Researcher: The target is a 5'(3')-deoxyribonucleotidase from Bacteroidota. The site spans several loops and adjoining helices, with both acidic and basic side chains.

The target sequence is: MEKPIVFIDMDGVLADLGAGAKASPLFQEDQYKNDPDDIPDIFENLPPIKDAIEAVNKLHDTKRFDLFILTTAPWDNPSAWMHKRTWIEKHFGDKFYQKIIITHRKDLLIGDYLIDDRTARGASEFKGKHIHFGWDYVNQKDNEYPNWESVLEFFDCN

The starting design, a 66-residue minibinder, is: QPSPEGAKLLRKLEERAEDAREDGNPAAEALLASAYRAFERALQANGEIDVRSFYAVMDSFSEPAQ

Predicted complex (target, then binder):
């Protein structure tokens, strides 16, 4: 049986870069204040987004979906390219074994759903359904799926 | 002969402008594109970018804190 493919972003969806940045002593430096994802090793121990780990485990445990991580990594922070991989293993074990995709062009991936809080890096041009997660900082309002509870409701997994 | 440091700063500014466009903020994109051209000229003319002026521009386009 062919399962729907669900792509899941990391920053602002699974891992709280904002909280990690604010906790870093380097955040006050000009270069990092403006690009906190460039802080060396910032991704290693990011706290999870509220309910994210539980929600993804629920989706996984239904056996209804083929789940992949689909994320970017900052070009100027090589540690991010390693730590995004190890962070997923820390929180999900082997559930995403060989199912992690790092790209700056999310529109190149073919799948049914993309859970992502931003429209950048091709997310707005994704051919499947963009599940627009979280908060819209530009317009100061909730995106269509503001939290993991709303995502689970969409997939009928509550 | 632009310095590698200046070239990296221009790349960061270009990335910020593209993010503004993809986030549906054309006013911010236009201002960032104008800043890019000004800093590019400064880099070509002086071989470097004034880091203080650069981050003053970047700070004006920072996302609001939660």
């Amino acid at each position: 049986m062919e399962k729907p493919i669900v792509f899941i972003d990391m920053d602002g969806v699974l891992a709280d870069l904002g909280a990690g940045a604010k906790a870093s002593p380097l955040f006050q430096e000009d270069q990092y204040k403006n690009d906190p994802d460039d802080i060396p090793d910032i991704f290693e121990n990011l706290p999870p987004i509220k309910d994210a780990i539980e929600a993804v485990n629920k989706l996984h445990d239904t056996k209804r979906f083929d789940l992949f991580i689909l994320t970017t990594a900052p070009w100027d922070n090589p540690s991010a390219w390693m730590h995004k991989r190890t962070w997923i293993e820390k929180h999900f074990g082997d559930k995403f074994y060989q199912k992690i995709i790092i790209t700056h062009r999310k529109d190149l991936l073919i799948g049914d759903y993309l859970i992502d809080d931003r429209t950048a890096r091709g997310a707005s041009e994704f051919k499947g359904k963009h599940i627009h997660f979280g908060w819209d900082y530009v317009n100061q309002k909730d995106n269509e799926y503001p939290n993991w509870e709303s995502v689970l409701e969409f997939f009928d997994c509550n | 002969q632009p310095s590698p440091e200046g070239a990296k700063l221009l790349r960061k500014l270009e990335e910020r402008a593209e993010d503004a466009r993809e986030d549906g903020n054309p006013a911010a994109e236009a201002l960032l594109a104008s800043a890019y051209r000004a800093f590019e000229r400064a880099l070509q003319a002086n071989g470097e970018i004034d880091v203080r002026s650069f981050y003053a521009v970047m700070d004006s386009f920072s996302e609001p804190a939660q």

Modeller: All structures and binding effects here are predictions, not measurements, and may be mistaken. Each trial mutates the working design, the best binder up to that point.

Researcher: The first trial makes Phe54→Tyr in the binder's helix 3, with Glu63→Pro and Ala65→Val in its tail. Glu63 grazes target Tyr137; the others lack steady contacts. Does the binder hold on any differently?

Modeller: Yes, it is predicted to hold on better, and becomes the working design. Pro63 rests against target Tyr137, while Val65 nestles against target Gly18, Lys22 and Phe27, its backbone hydrogen-bonding to Lys22. Tyr54 has no steady partner, and binder Glu15 gains a salt bridge to target Arg121. Nonpolar tail packing probably helps, though no mutation is isolated.

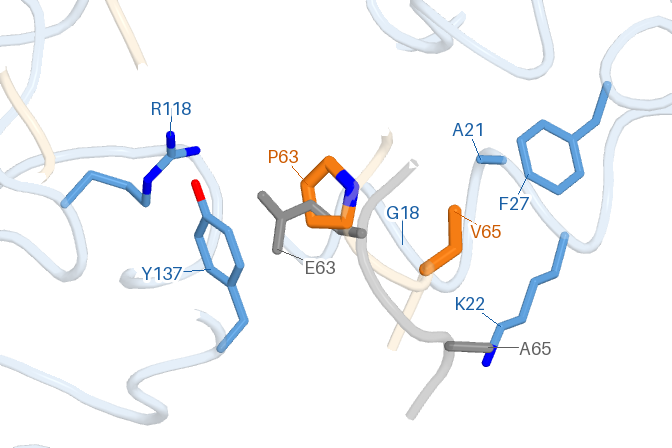
Ala65→Val and Glu63→Pro, old side chains gray and new orange, with target residues including Lys22, Phe27 and Tyr137 in blue. In every panel, a dashed line is a polar contact in that particular model; a bond that most other predictions lack is treated as absent in the text.

Researcher: Next come Lys12→His, Asp59→Ser and Gln66→Val. Lys12, in helix 1, pairs with target Asp38 and Asp76; Asp59 hydrogen-bonds to target Asn34, and Gln66 to target Lys22. Better binder or worse?

Modeller: A far worse one in the prediction, with no reliable bound arrangement. Histidine is shorter and mostly neutral, so lost salt bridges may contribute.

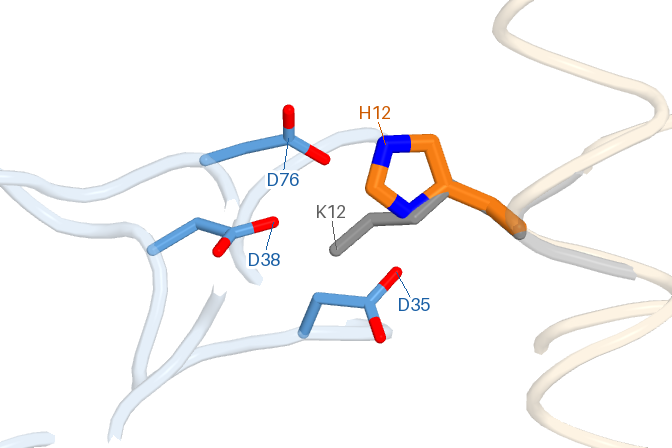
Lys12→His overlaid on the earlier pose, beside target Asp35, Asp38 and Asp76.

Researcher: Binder Glu22, in helix 1, touches target Ala120 and hydrogen-bonds with Thr119 and Arg121. Does Glu22→Gln strengthen binding?

Modeller: Yes, predicted binding strengthens, and the mutation is kept. Gln22 retains those contacts and adds a hydrogen bond to the backbone of target Gly122, plausibly because an amide can donate as well as accept. Binder Asp19 and Asp23 also gain packing.

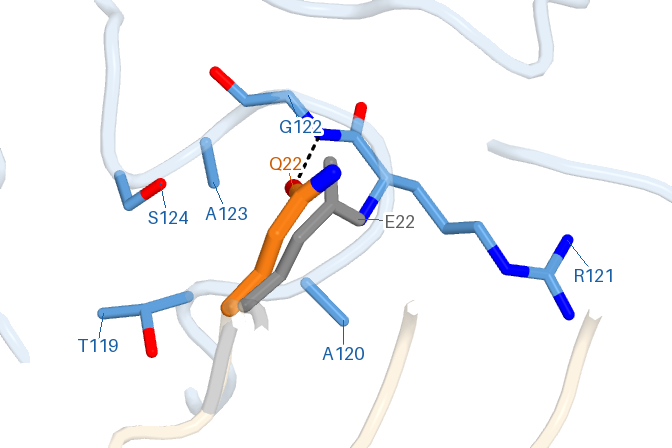
Glu22→Gln beside target Thr119 through Ser124.

Researcher: Binder Lys8 touches target Asp76, Arg11 forms a salt bridge with it, and Glu15 pairs with target Arg121. With Lys8→Val, Arg11→Lys and Glu15→Asn, does the hold change?

Modeller: Yes, the modelled hold is far weaker. None of the replacements keeps a steady contact, suggesting that these charged contacts matter collectively.

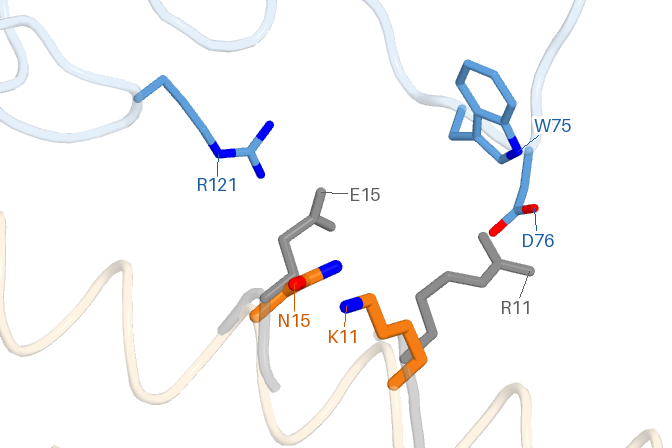
Arg11→Lys and Glu15→Asn with target Trp75, Asp76 and Arg121.

Researcher: Binder Asp19 pairs with target Arg121. Asp23 pairs with target Arg118 and hydrogen-bonds to Thr119, Ala120 and Tyr137, while binder Ser62 bonds to target Asn34. Do Asp19→Glu, Asp23→His and Ser62→Gln make a better or worse binder?

Modeller: Far worse, by prediction, and it cannot be placed with confidence. The short aspartates may fit this basic loop in a way larger residues cannot.

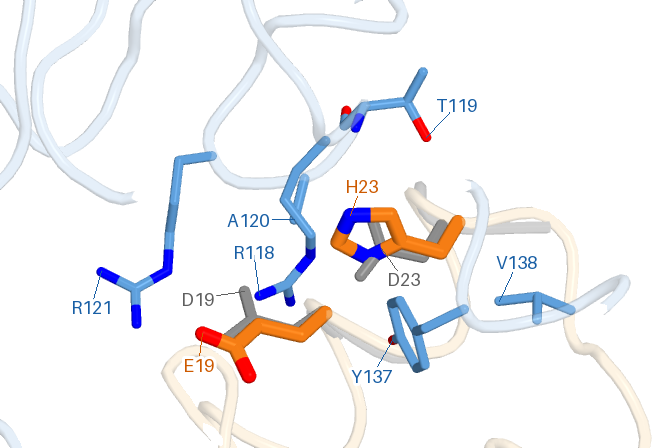
Asp23→His and Asp19→Glu overlaid on the earlier pose, near target Arg118, Arg121 and Tyr137.

Researcher: Binder Leu31, in helix 2, and Ser60, in helix 3, make no lasting target contact. Do Leu31→Gln and Ser60→Gln strengthen binding?

Modeller: Yes, computed binding improves, and both carry forward. Neither glutamine engages the target, so the contacts do not explain the gain.

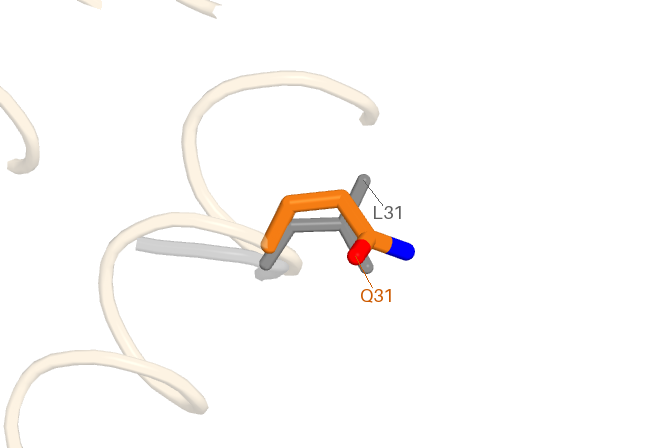
Leu31→Gln, with no target residue close enough to show.

Researcher: Binder Pro63 lies against target Tyr137. If we swap in Pro63→Met, is the hold any different?

Modeller: Yes, it is expected to loosen. Met63 still meets that tyrosine, but binder Asp23 loses packing against target Arg118, Ala120 and Tyr137. Proline's rigidity may help keep this region seated.

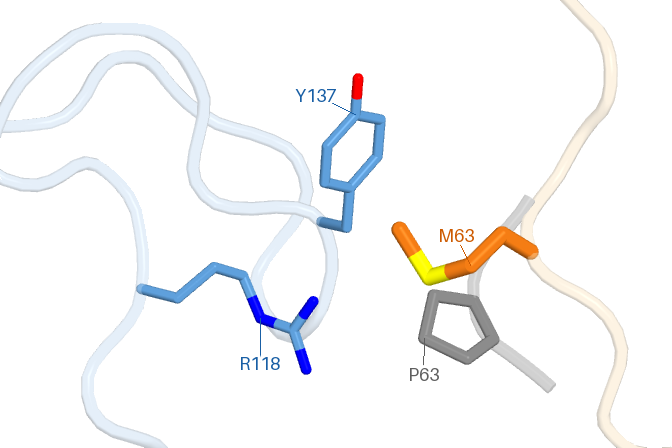
Pro63→Met beside target Arg118 and Tyr137.

Researcher: Now take Asp19→Tyr, Asp23→Gln and Ser62→Val. The aspartates pair with target Arg121 and Arg118, and the serine touches target Asn34. Better or worse?

Modeller: A far worse binder, as modelled. Tyr19 only brushes target Arg118, Gln23 lies against target Val138, and Val62 skims target Lys33 and Asn34. Binder Gln22 also loses its hydrogen bonds. Removing both negative charges probably unseats the helix from the arginine-bearing loop.

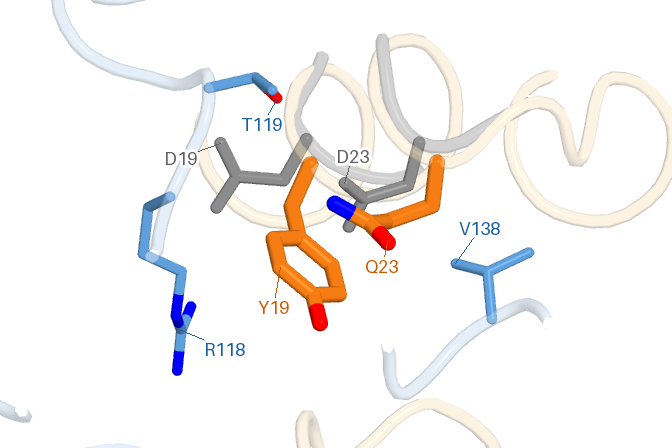
Asp23→Gln and Asp19→Tyr near target Arg118, Thr119 and Val138, with the old binder overlaid on the new pose.

Researcher: Binder Lys12 bridges target Asp38 and Asp76. Binder Met58 and Asp59 contact target Asn34, with Asp59 also pairing with target Lys33. Do Lys12→Glu, Met58→Leu and Asp59→Glu strengthen binding?

Modeller: No, predicted binding is far weaker, and no dependable complex emerges. A likely contributor is repulsion between Glu12 and the target's aspartates.

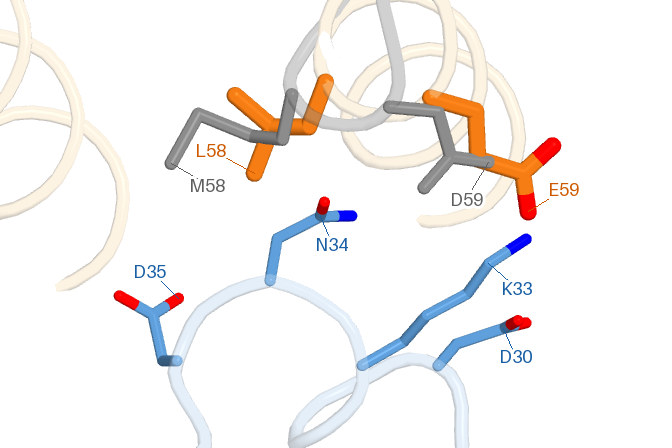
Asp59→Glu and Met58→Leu overlaid on the earlier pose, near target Lys33 and Asn34.

Researcher: Consider Ala7→Val, Lys8→Arg and Ala30→Arg. Lys8 leans on target Asp76; the alanines, in helices 1 and 2, have no steady partners. Does the binder hold differently?

Modeller: Yes, it is predicted to hold better, and all three join the working design. Arg8 adds a salt bridge to target Asp76, perhaps through arginine's longer reach. Val7 and Arg30 stay out of steady contact, but could contribute indirectly.

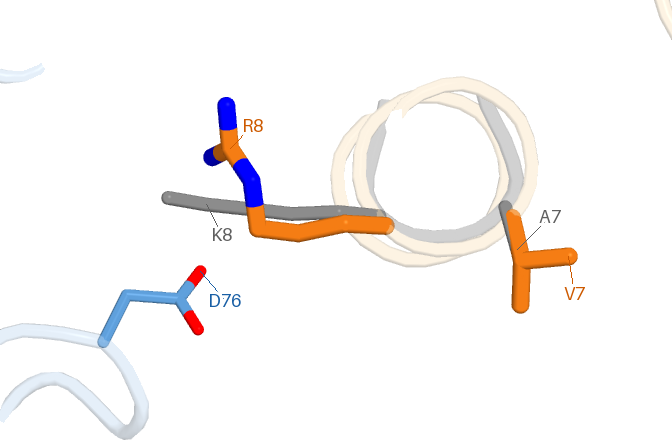
Lys8→Arg and Ala7→Val with target Asp76.

Researcher: Lys12→Ser, Asp19→Trp and Asp59→Arg replace the salt-bridge partners of target Asp38, Asp76, Arg121 and Lys33. Is that a better or worse binder?

Modeller: The prediction is far worse, with its placement uncertain. Losing complementary charges probably hurts, and Arg59 could repel target Lys33.

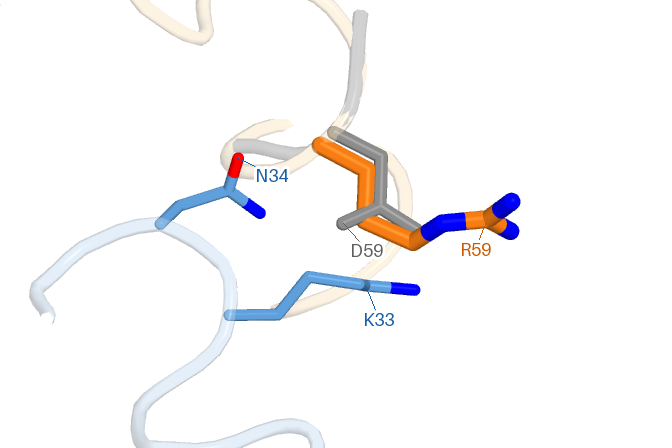
Asp59→Arg overlaid on the earlier pose, beside target Lys33 and Asn34.

Researcher: Binder Lys12 faces the target's aspartates, Asp19 pairs with target Arg121, and Asn25, in a binder loop, touches target Val138. Do Lys12→Asn, Asp19→Ala and Asn25→Lys strengthen binding?

Modeller: No, computed binding falls sharply, without a trustworthy pose. Asn12 and Ala19 are smaller and neutral, which suggests missing charge rather than crowding at those positions.

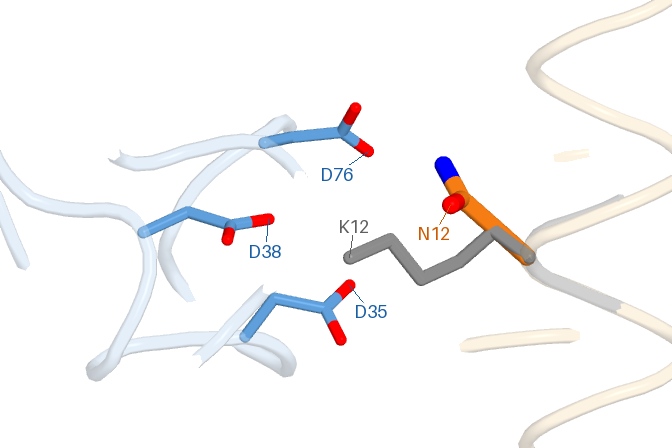
Lys12→Asn overlaid on the earlier pose, beside target Asp35, Asp38 and Asp76.

Researcher: Binder Asp59 pairs with target Lys33 and hydrogen-bonds to Asn34. Does Asp59→Glu alone change the hold?

Modeller: Not really; the predicted hold is about the same, and Asp59 stays. Glu59 gives up both bonds and simply touches target Asn34, while binder Met58 loses that contact. Those bonds seem dispensable, pointing to Lys12→Glu or Met58→Leu in the earlier triple mutation.

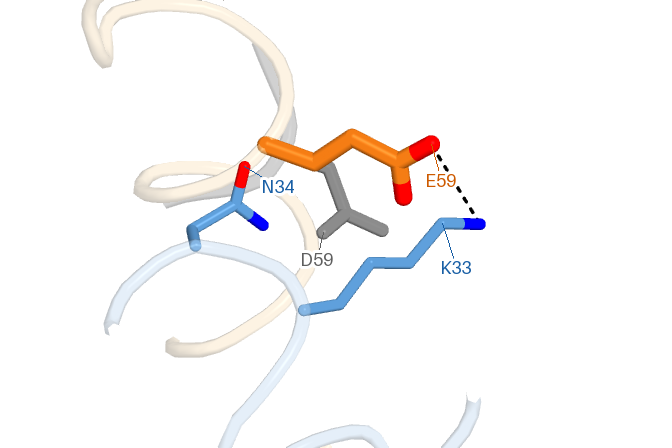
Asp59→Glu beside target Lys33 and Asn34.

Researcher: Binder Arg8, Glu15 and Arg16 pair with target Asp76, Arg121 and Asp35, respectively; Arg16 also bonds to the backbone of target Asn34. Are Arg8→Asn, Glu15→Lys and Arg16→Gly for better or worse?

Modeller: Far worse, the prediction says, with no convincing docked position. Three salt bridges are presumably lost, Lys15 would face a like charge, and glycine may destabilize the helix.

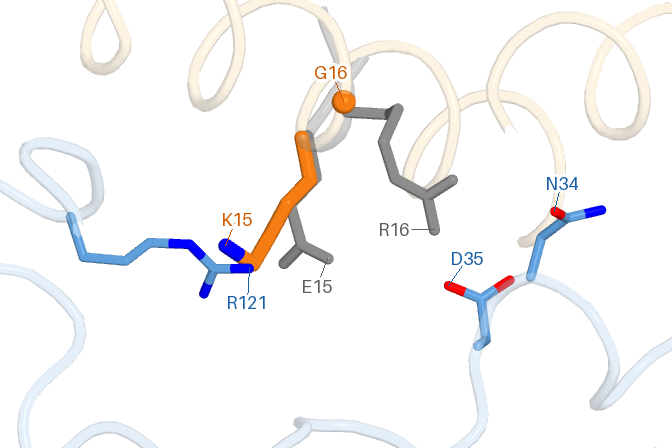
Arg16→Gly and Glu15→Lys overlaid on the earlier pose, near target Asn34, Asp35 and Arg121.

Researcher: Binder Asp23 bonds to target Arg118, Thr119, Ala120 and Tyr137, while Val65 now sits against target Gly18, Phe27 and Pro36. Do Asp23→Glu and Val65→Ile strengthen binding?

Modeller: No, modelled binding weakens. Ile65 keeps the same neighbours, and Glu23 keeps the salt bridge but loses the hydrogen bonds. Charge alone appears insufficient there.

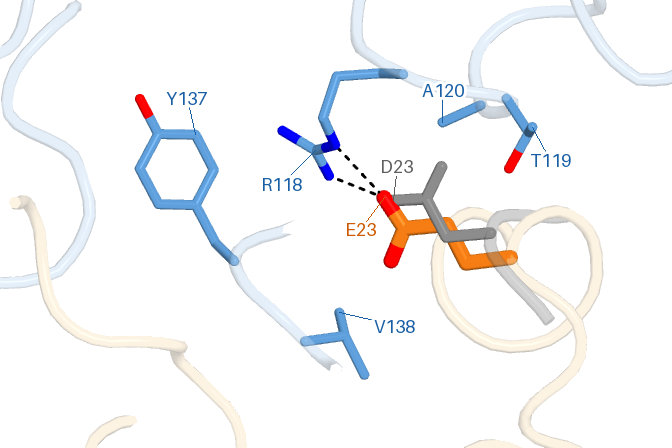
Asp23→Glu among target Arg118, Thr119, Ala120 and Tyr137.

Researcher: Arg8→Glu, Asp19→Glu and Asn25→Asp alter the partners of target Asp76, Arg121 and Val138, respectively. Does the binder hold on differently?

Modeller: Yes, its predicted hold is far poorer, leaving the binding geometry unresolved. Glu8 may repel target Asp76, and the longer Glu19 may fit badly.

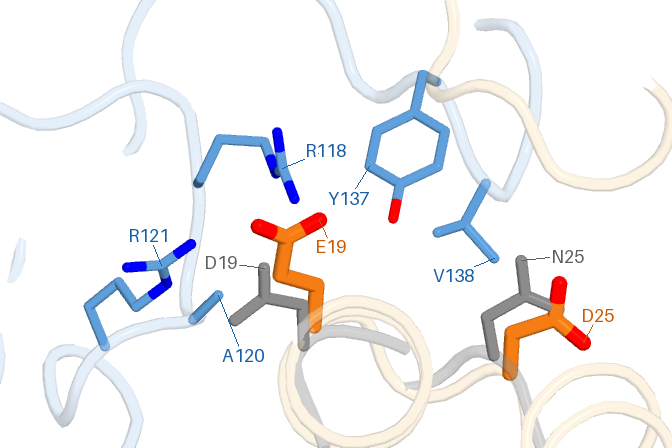
Asp19→Glu and Asn25→Asp overlaid on the earlier pose, near target Arg121 and Val138.

Researcher: What about Asp23→Glu, Asn25→Asp and Val65→Leu? Asp23 links the target's Arg118 loop and Tyr137, Asn25 touches target Val138, and Val65 covers the patch around target Phe27. Better or worse?

Modeller: A worse binder, as computed. Glu23 keeps its loop bonds this time but again loses target Tyr137. Asp25 still touches target Val138, and Leu65 adds target Ala21 and Lys22. The lost tyrosine contact may matter, though the mutations cannot be separated.

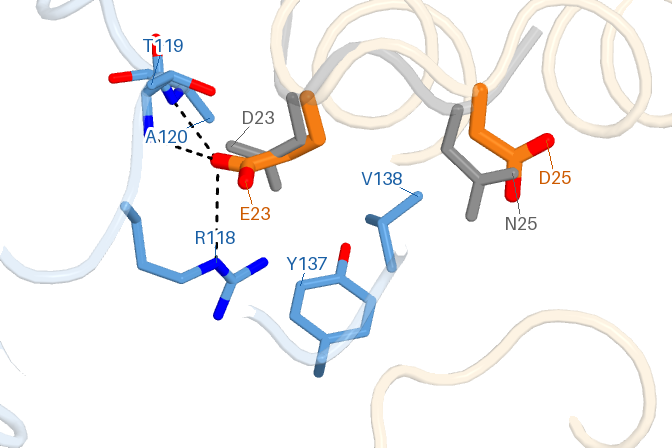
Asp23→Glu and Asn25→Asp near target Arg118, Tyr137 and Val138.

Researcher: Which design is best overall?

Modeller: The working design carrying Ala7→Val, Lys8→Arg, Glu22→Gln, Ala30→Arg, Leu31→Gln, Phe54→Tyr, Ser60→Gln, Glu63→Pro and Ala65→Val. It is predicted to bind far better than the start, with a confidently modelled interface.

Its sequence is: QPSPEGVRLLRKLEERAEDARQDGNPAAERQLASAYRAFERALQANGEIDVRSYYAVMDQFSPPVQ

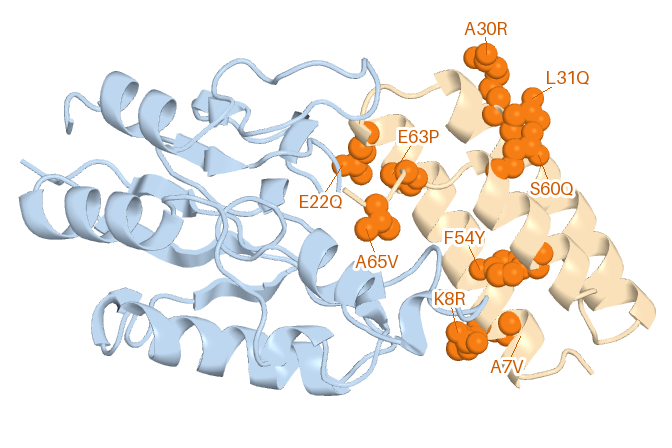
The final complex, target pale blue and binder pale orange, with side chains that differ from the start as orange spheres.

Researcher: What does this target want from a binder?

Modeller: The predictions favor matched charges along helix 1: positive Arg8, Lys12 and Arg16 facing target Asp35, Asp38 and Asp76, and negative Glu15, Asp19 and Asp23 facing target Arg118 and Arg121. They also favor an amide at binder position 22 for the target's loop backbone, and a short aspartate at 23 that engages target Tyr137 too.

In the tail, they favor proline at 63 against that tyrosine and a compact nonpolar valine at 65 near target Phe27. Helix 3 meets the target around Lys33 and Asn34, where binder position 59 tolerates either acid. The main thing to avoid is removing or reversing helix 1's interface charges, although those predicted losses all come from combined mutations, leaving each residue's share uncertain.